The target is an HNH endonuclease from Pseudonocardia, or possibly one domain of it. The binding site combines one face of a helix near its N-terminus with two strands and the loop between them.

Target sequence: MNRSEQDERERLFAAQVRALVWSGAVEAFGAVRHEDPIEGYQVLTRSRLDNPLAGVTAALVARNAAARQLAEFAESARAAGRSWDEIGAALGLDSAGDGGGRSRAELAFEWLVEGREPQPEPDRWPSFRAPTTSWRCATCGQRVTDRGPYESHPDDNEDGHAEACARHRADVRAWVRRTGWEDDQ

The starting design is a 65-residue helical minibinder: GEKLEKIANVLRRAALFVGEAKIVEEVLEKYPDPQVKLEALFKAAGADEEEFFSYDKELKEVLAE

Backbone model:
């Protein structure tokens, strides 16, 4: 099987898993699915959960179930005489391992038995920068960089809101009330 | 091959996300416009929006030939 055919089969399988997670969010975790029209299209709609947290829960349950299956099949492969290197190949690990002293076989064992999933690549330069994510603010429409919940002031945790963003302003006002800064005024 | 064959190829691959041949046949018969056929296939499949836009881009390029 060539890489193009393998890629297509993987995308189709991922679509099935996505559908399962969405149905789980609705059926098991209480979300309601809505279909919103998309400007410029006649029939296509955009699906939305009224409660995205139910989607987070459903995805976690599916992930944990798949992790149990992964461990089970690794045990079956070993019992059938397959090497840890072959399991590592099935996991998609590089044949050169991590490039620094851990073989593909060792990475696979550590991942599935010890729970140490290898990082795609460790930071190659001496940078310990905190990870970020981004999302589009539903209130002001701007793309916001989210540095996580590690600081007190909203401006230290998020960047990119419009100056007049009502959501951002409310967060700053809540911070002032909570910290007592407003009492000095 | 020919432009019609390229259009059919895009729609055939999109139909795999639906999986059920009868539903695919109904969608393709209901909508004459290839762009609307593609929309309806992905709506029926409930597939991710990103997958749709990838196929949509390919179909638009074929139609523009």
């Amino acid at each position: 099987m060539n890489r193009s055919e393998q890629d297509e089969r993987e995308r189709l399988f991922a679509a099935q898993v996505r559908a399962l997670v969405w149905s789980g969010a609705v059926e098991a975790f209480g979300a309601v699915r809505h279909e919103d029209p998309i400007e410029g299209y006649q029939v296509l709609t955009r699906s939305r959960l009224d409660n995205p947290l139910a989607g987070v829960t459903a995805a976690l349950v599916a992930r944990n179930a798949a992790a149990r299956q992964l461990a089970e099949f690794a045990e079956s492969a070993r019992a059938a005489g397959r090497s840890w290197d072959e399991i590592g190949a099935a996991l998609g690990l590089d044949s050169a391992g991590d490039g620094g002293g851990r073989s593909r076989a060792e990475l696979a064992f550590e991942w599935l038995v010890e729970g140490r999933e290898p990082q795609p690549e460790p930071d190659r330069w001496p940078s310990f920068r905190a990870p970020t994510t981004s999302w589009r603010c539903a209130t002001c429409g701007q793309r916001v960089t989210d540095r996580g919940p590690y600081e007190s002031h909203p401006d230290d945790n998020e960047d990119g809101h419009a100056e007049a963003c009502a959501r951002h302003r409310a967060d700053v006002r809540a911070w002032v009330r909570r910290t007592g800064w407003e009492d000095d005024q | 091959g020919e432009k019609l064959e390229k259009i059919a190829n895009v729609l055939r691959r999109a139909a795999l996300f639906v999986g059920e041949a009868k539903i695919v046949e109904e969608v393709l018969e209901k909508y004459p416009d290839p762009q609307v056929k593609l929309e309806a296939l992905f709506k029926a499949a409930g597939a991710d929006e990103e997958e749709f836009f990838s196929y949509d881009k390919e179909l638009k390029e074929v139609l523009a030939e």

In the starting complex, the binder's first helix meets Leu12 and Ala15 of the target helix, while its third and fourth helices face the target loop from Tyr41 to Leu44. All structures and changes in binding described here are computational predictions, and none has been checked by measurement. Each mutant is made from, and compared with, the best design so far, called the template.

## Mutant 1: F17I and A40L

Together, F17I in helix 1 and A40L in helix 3 are predicted to weaken binding greatly. In the template, binder Phe17 rests on target Leu12 and Ala15, and binder Ala40 just grazes target Val43. The mutant cannot be placed reliably on the target. Losing the flat ring or crowding the loop with leucine could each be responsible, and neither substitution is kept.

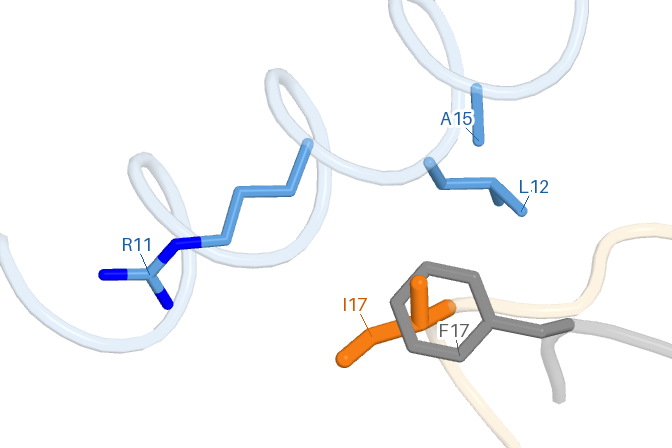
F17I is shown with the old side chain in gray, the new one in orange, and target Arg11, Leu12 and Ala15 in blue. In every panel, a dashed line is a polar contact in that particular model; a bond that most other predictions lack is treated as absent in the text.

## Mutant 2: F52W

F52W, in helix 4, is predicted to be tolerated, with no gain. Tryptophan lies against target Tyr41 and Leu44 just as phenylalanine does. Meanwhile, binder Phe53 loses contact with Tyr41, and binder Asp48 loses its salt bridge to target Arg18. The site seems to accommodate a larger ring at some cost to other contacts, and Phe52 stays.

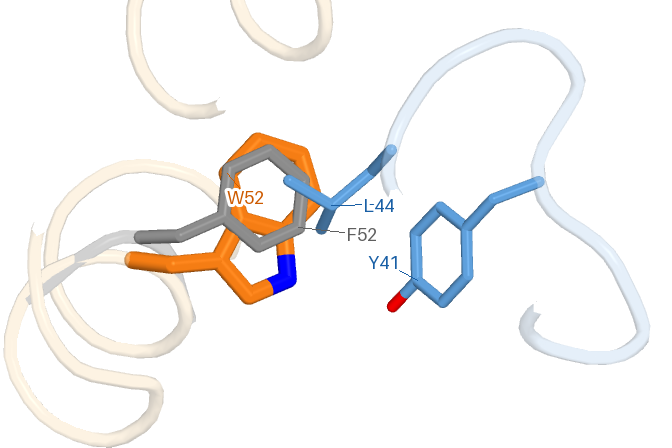
F52W beside target Tyr41 and Leu44.

## Mutant 3: E51D

Shortening an acidic side chain in helix 4 with E51D is expected to help. Binder Glu51 hardly meets target Arg11, whereas Asp51 forms a salt bridge with it, perhaps because the shorter chain holds its charge in a better position. The gain comes despite losing the salt bridge from binder Asp48 to target Arg18 and the hydrogen bond from binder Asp56 to target Tyr41. This mutant becomes the template.

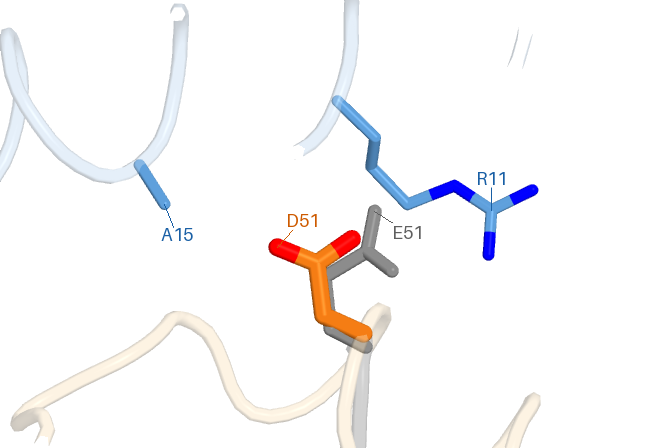
E51D with target Arg11 and Ala15.

## Mutant 4: E39H and D48Y

The pairing of E39H in helix 3 with D48Y in the following loop is computed to be highly unfavorable. Binder Glu39 lies against target Tyr41 and Leu44 and hydrogen-bonds to the backbone of Gln42, Val43 and Leu44, while binder Asp48 touches target Arg18. No dependable complex emerges for the mutant. Histidine probably cannot reproduce the carboxylate's hydrogen bonds, although the tyrosine may also contribute. Both are dropped.

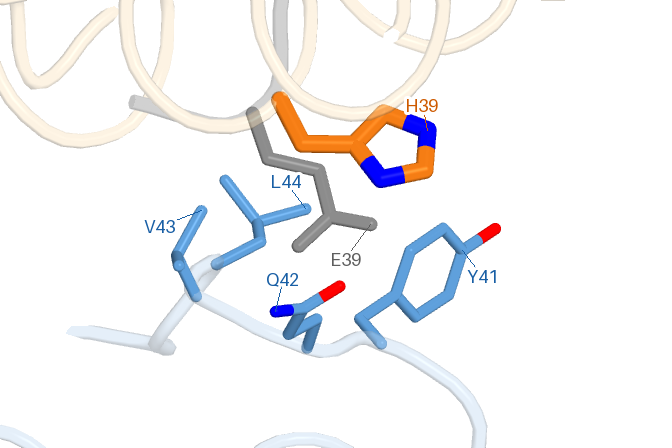
E39H with the target loop from Tyr41 to Leu44.

## Mutant 5: L16K and E39F

Combining L16K in helix 1 with E39F is predicted to be severely damaging, and the binder's position becomes uncertain. Lysine puts a charge where binder Leu16 makes a nonpolar contact with target Leu12. Phenylalanine offers no side-chain oxygens to bond with the target loop as Glu39 does. Either could explain the loss, and the template stands.

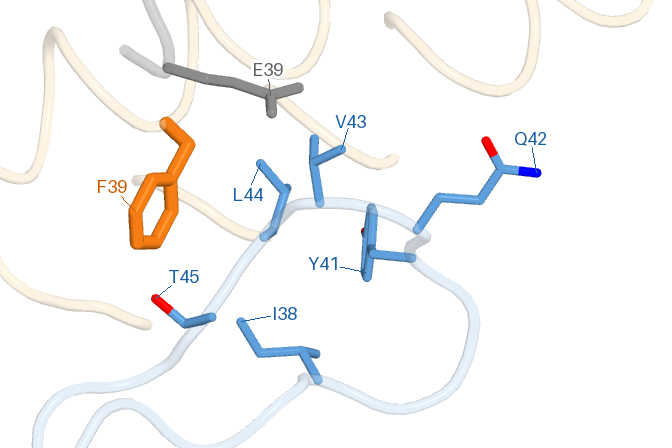
E39F with target Ile38 and Tyr41 through Thr45.

## Mutant 6: F17Y

Predicted binding is essentially unchanged by F17Y. The binder's new tyrosine covers target Leu12 and Ala15 as phenylalanine does, though binder Arg13 no longer leans on target Glu8. The shared ring appears sufficient for this nonpolar patch, with no evident benefit from the hydroxyl. The template retains Phe17.

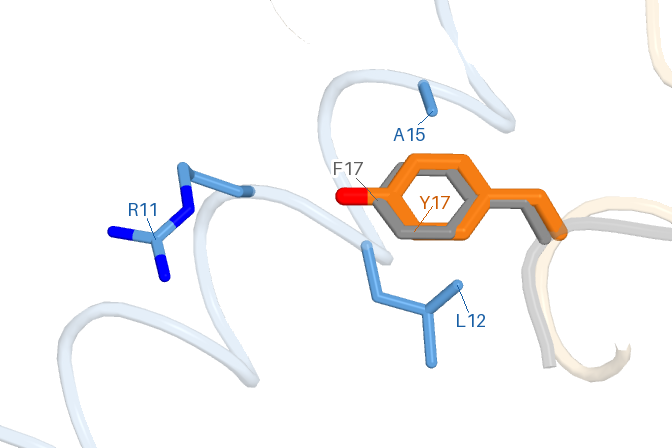
F17Y near target Arg11, Leu12 and Ala15.

## Mutant 7: E39M

On its own, E39M is expected to hurt badly. Methionine is roughly as long as glutamate, but it lacks the carboxylate that binder Glu39 presents to the backbone of target Gln42, Val43 and Leu44. The mutant has no trustworthy bound arrangement to inspect and is set aside. Because nothing else changes, it ties the loss to position 39 and suggests that those hydrogen bonds anchor the binder.

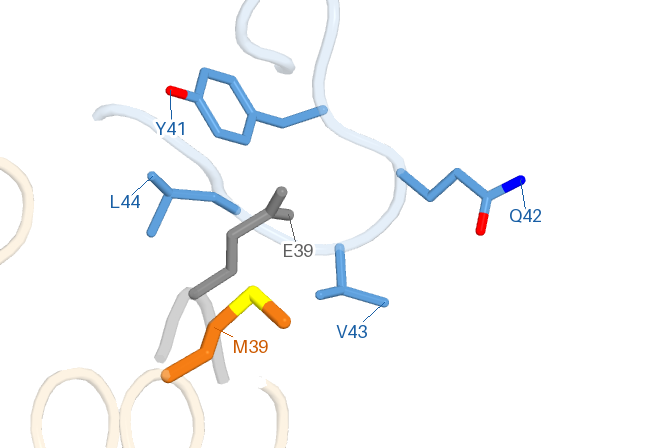
E39M alongside target Tyr41, Gln42, Val43 and Leu44.

## Mutant 8: K43R

In helix 3, K43R is predicted to strengthen binding. Binder Lys43 sits against target Val43, while the arginine contacts Thr45 on the adjoining target strand. Binder Val36 also gains a contact with target Gln42. Since the charge is the same, arginine's longer reach and broad, flat end are the likelier explanation. K43R joins E51D in the template.

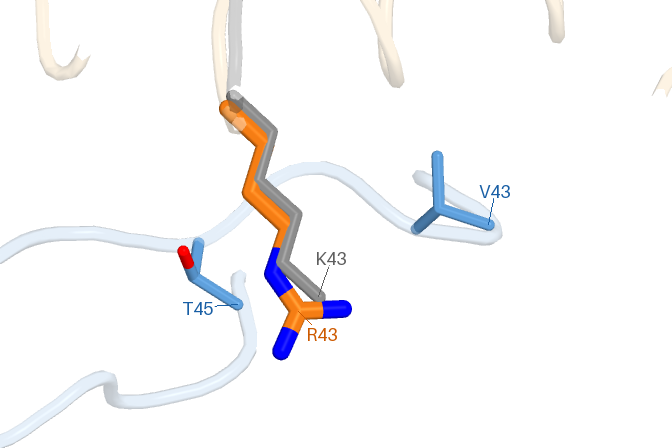
K43R with target Val43 and Thr45.

## Mutant 9: V27I

V27I, in helix 2, is computed to be neutral. Neither valine nor isoleucine at this binder position makes lasting contact with the target, so the extra carbon presumably has little to offer the interface. The substitution is not carried forward.

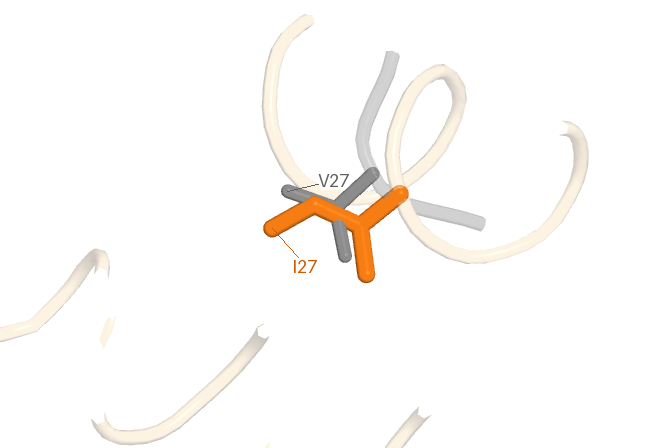
V27I, with no target residue near enough to be drawn.

## Mutant 10: A45K and Y55F

With A45K in helix 3 and Y55F in helix 4, binding is predicted to weaken sharply. In the template, binder Ala45 has no consistent target contact, and binder Tyr55 hydrogen-bonds to target Glu8. Phenylalanine removes the hydroxyl for that bond, while a bulky, charged lysine might disturb the binder's own packing. The mutant yields no reliable complex, the two effects cannot be separated, and both substitutions are discarded.

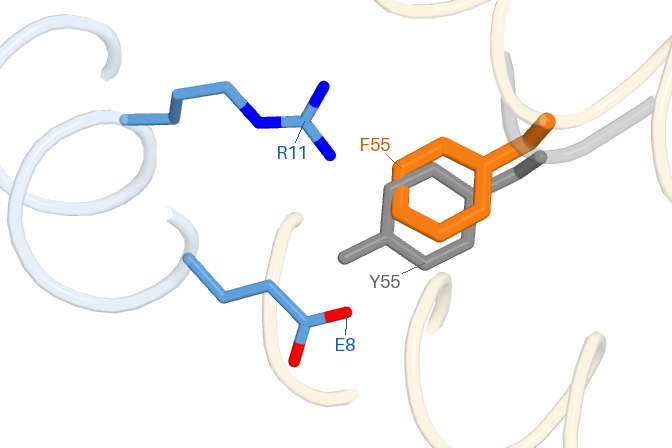
Y55F beside target Glu8 and Arg11.

## Mutant 11: G46R and S54I

G46R, in the loop after helix 3, and S54I, in helix 4, are together predicted to be advantageous. In the template, binder Gly46 only brushes target Arg18 and Arg33. The arginine hydrogen-bonds to both through its backbone and lies along target Arg33 and Glu35. This brings it close to the positive charge of Arg33, a repulsion that acidic Glu35 may soften.

Binder Ile54 replaces serine's hydrogen bond to target Arg11 with a packing contact, while binder Phe17 loses touch with that arginine and Asp51 loses its salt bridge to it. Binder Glu39, Arg43 and Tyr55 gain packing against target Gln42, Val43 and Glu8, respectively. Broader packing may outweigh the losses, but neither substitution can take the credit alone. Both enter the template.

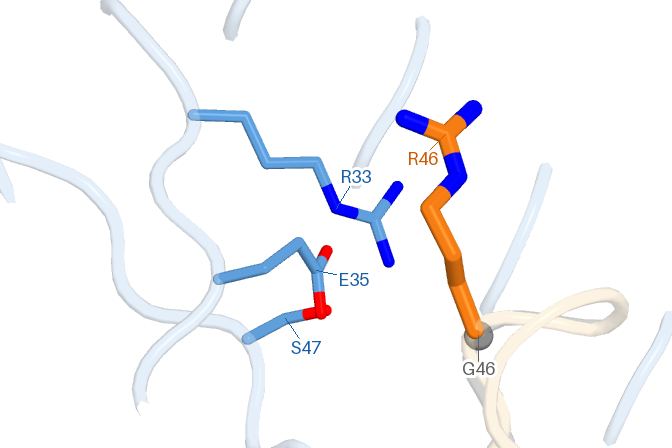
G46R with target Arg33, Glu35 and Ser47.

## Mutant 12: E39L and F52M

Introducing E39L with F52M is computed to be strongly unfavorable. Binder Leu39 touches only target Tyr41, giving up glutamate's backbone hydrogen bonds and its other contacts along the loop. Binder Met52 keeps target Leu44 but loses Tyr41. Binder Arg43 trades packing against target Val43 for a hydrogen bond to its backbone, and binder Val36 parts from target Gln42. Given E39M, the missing carboxylate is a likely cause, though Met52 may add to it. Neither is retained.

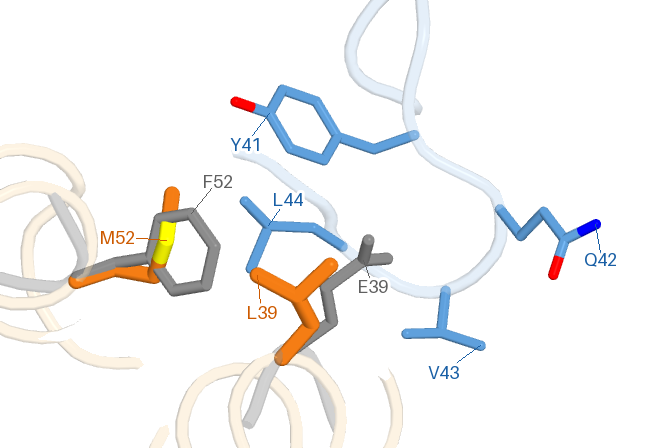
E39L and F52M with target Tyr41 through Leu44.

## Mutant 13: R46K

The binder substitution R46K is predicted to be tolerated, leaving binding about the same. Lysine preserves the backbone hydrogen bonds to target Arg18 and Arg33, the packing against Arg33 and Glu35, and the close approach of like charges. Either long, basic side chain seems to serve, and the template keeps arginine.

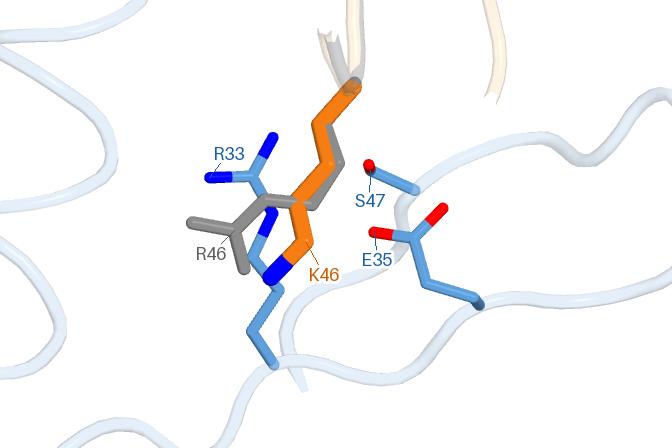
R46K near target Arg33, Glu35 and Ser47.

## Mutant 14: E39I

A large weakening of binding is predicted for E39I. Isoleucine contacts only target Leu44 and makes none of glutamate's hydrogen bonds to the loop. The damage spreads, as binder Tyr31 loses target Val43 and binder Val36 loses both Gln42 and Val43. This suggests that Glu39 also holds the loop where its neighbors can pack against it. Glutamate remains.

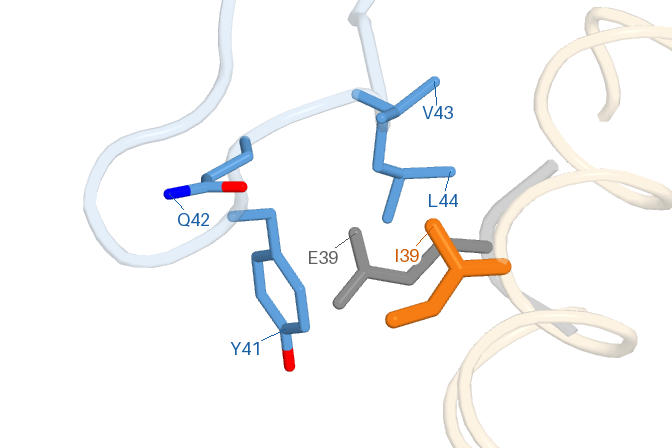
E39I beside target Tyr41, Gln42, Val43 and Leu44.

## Mutant 15: R43M

R43M is expected to hurt. Binder Arg43 rests against target Val43 and Thr45, whereas methionine only skims these and Leu44. Binder Glu39 also stops packing against target Gln42. A long, flexible chain is apparently not enough here, and arginine's reach, shape or charge may be what maintains the fit. The template is unchanged.

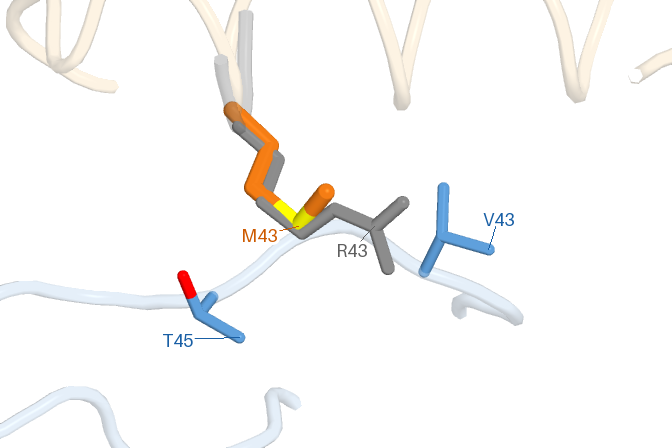
R43M with target Val43 and Thr45.

## What this target wants from a binder

The best design overall is mutant 11, which carries K43R, G46R, E51D and S54I. It is predicted to bind far better than the starting design, and its interface is modelled with confidence.

Its sequence is: GEKLEKIANVLRRAALFVGEAKIVEEVLEKYPDPQVKLEALFRAARADEEDFFIYDKELKEVLAE

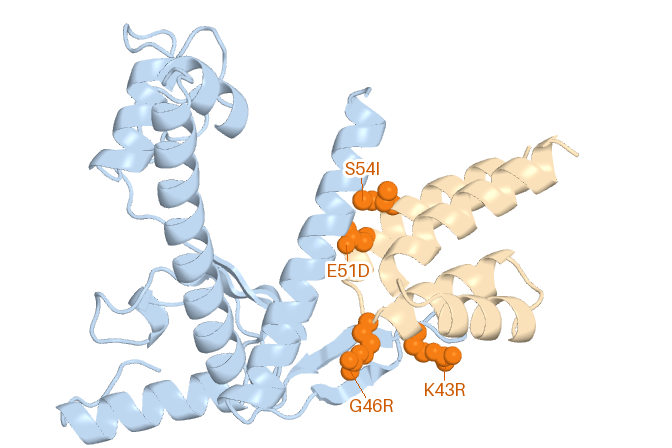
The whole final complex, with the target in pale blue, the binder in pale orange and the side chains that differ from the start as orange spheres.

Above all, the predictions favor glutamate at binder position 39, where it hydrogen-bonds to the backbone of target Gln42, Val43 and Leu44. Around it, they favor aromatic and nonpolar packing on the same loop: binder Tyr31 and Val36 on Val43, Phe52 on Tyr41 and Leu44, and Phe53 on Tyr41. At binder position 43, arginine is preferred to lysine or methionine.

On the target helix, binder Leu16 and an aromatic ring at 17 cover the patch formed by Leu12 and Ala15, while binder Arg13 and Tyr55 make polar contacts with Glu8. Binder Glu49 forms a salt bridge with target Arg46, though its contribution is untested. A long, basic residue at binder position 46 and isoleucine at 54 are favored as a pair. Aspartate is preferred to glutamate at 51, although its salt bridge is absent from the final complex.

The clearest thing to avoid is replacing Glu39, since every mutant that does so is predicted to bind far more weakly. The pairs F17I with A40L and A45K with Y55F are also strongly disfavored, without a clear culprit in either. Enlarging the aromatic side chains at 17 and 52 brings no predicted gain.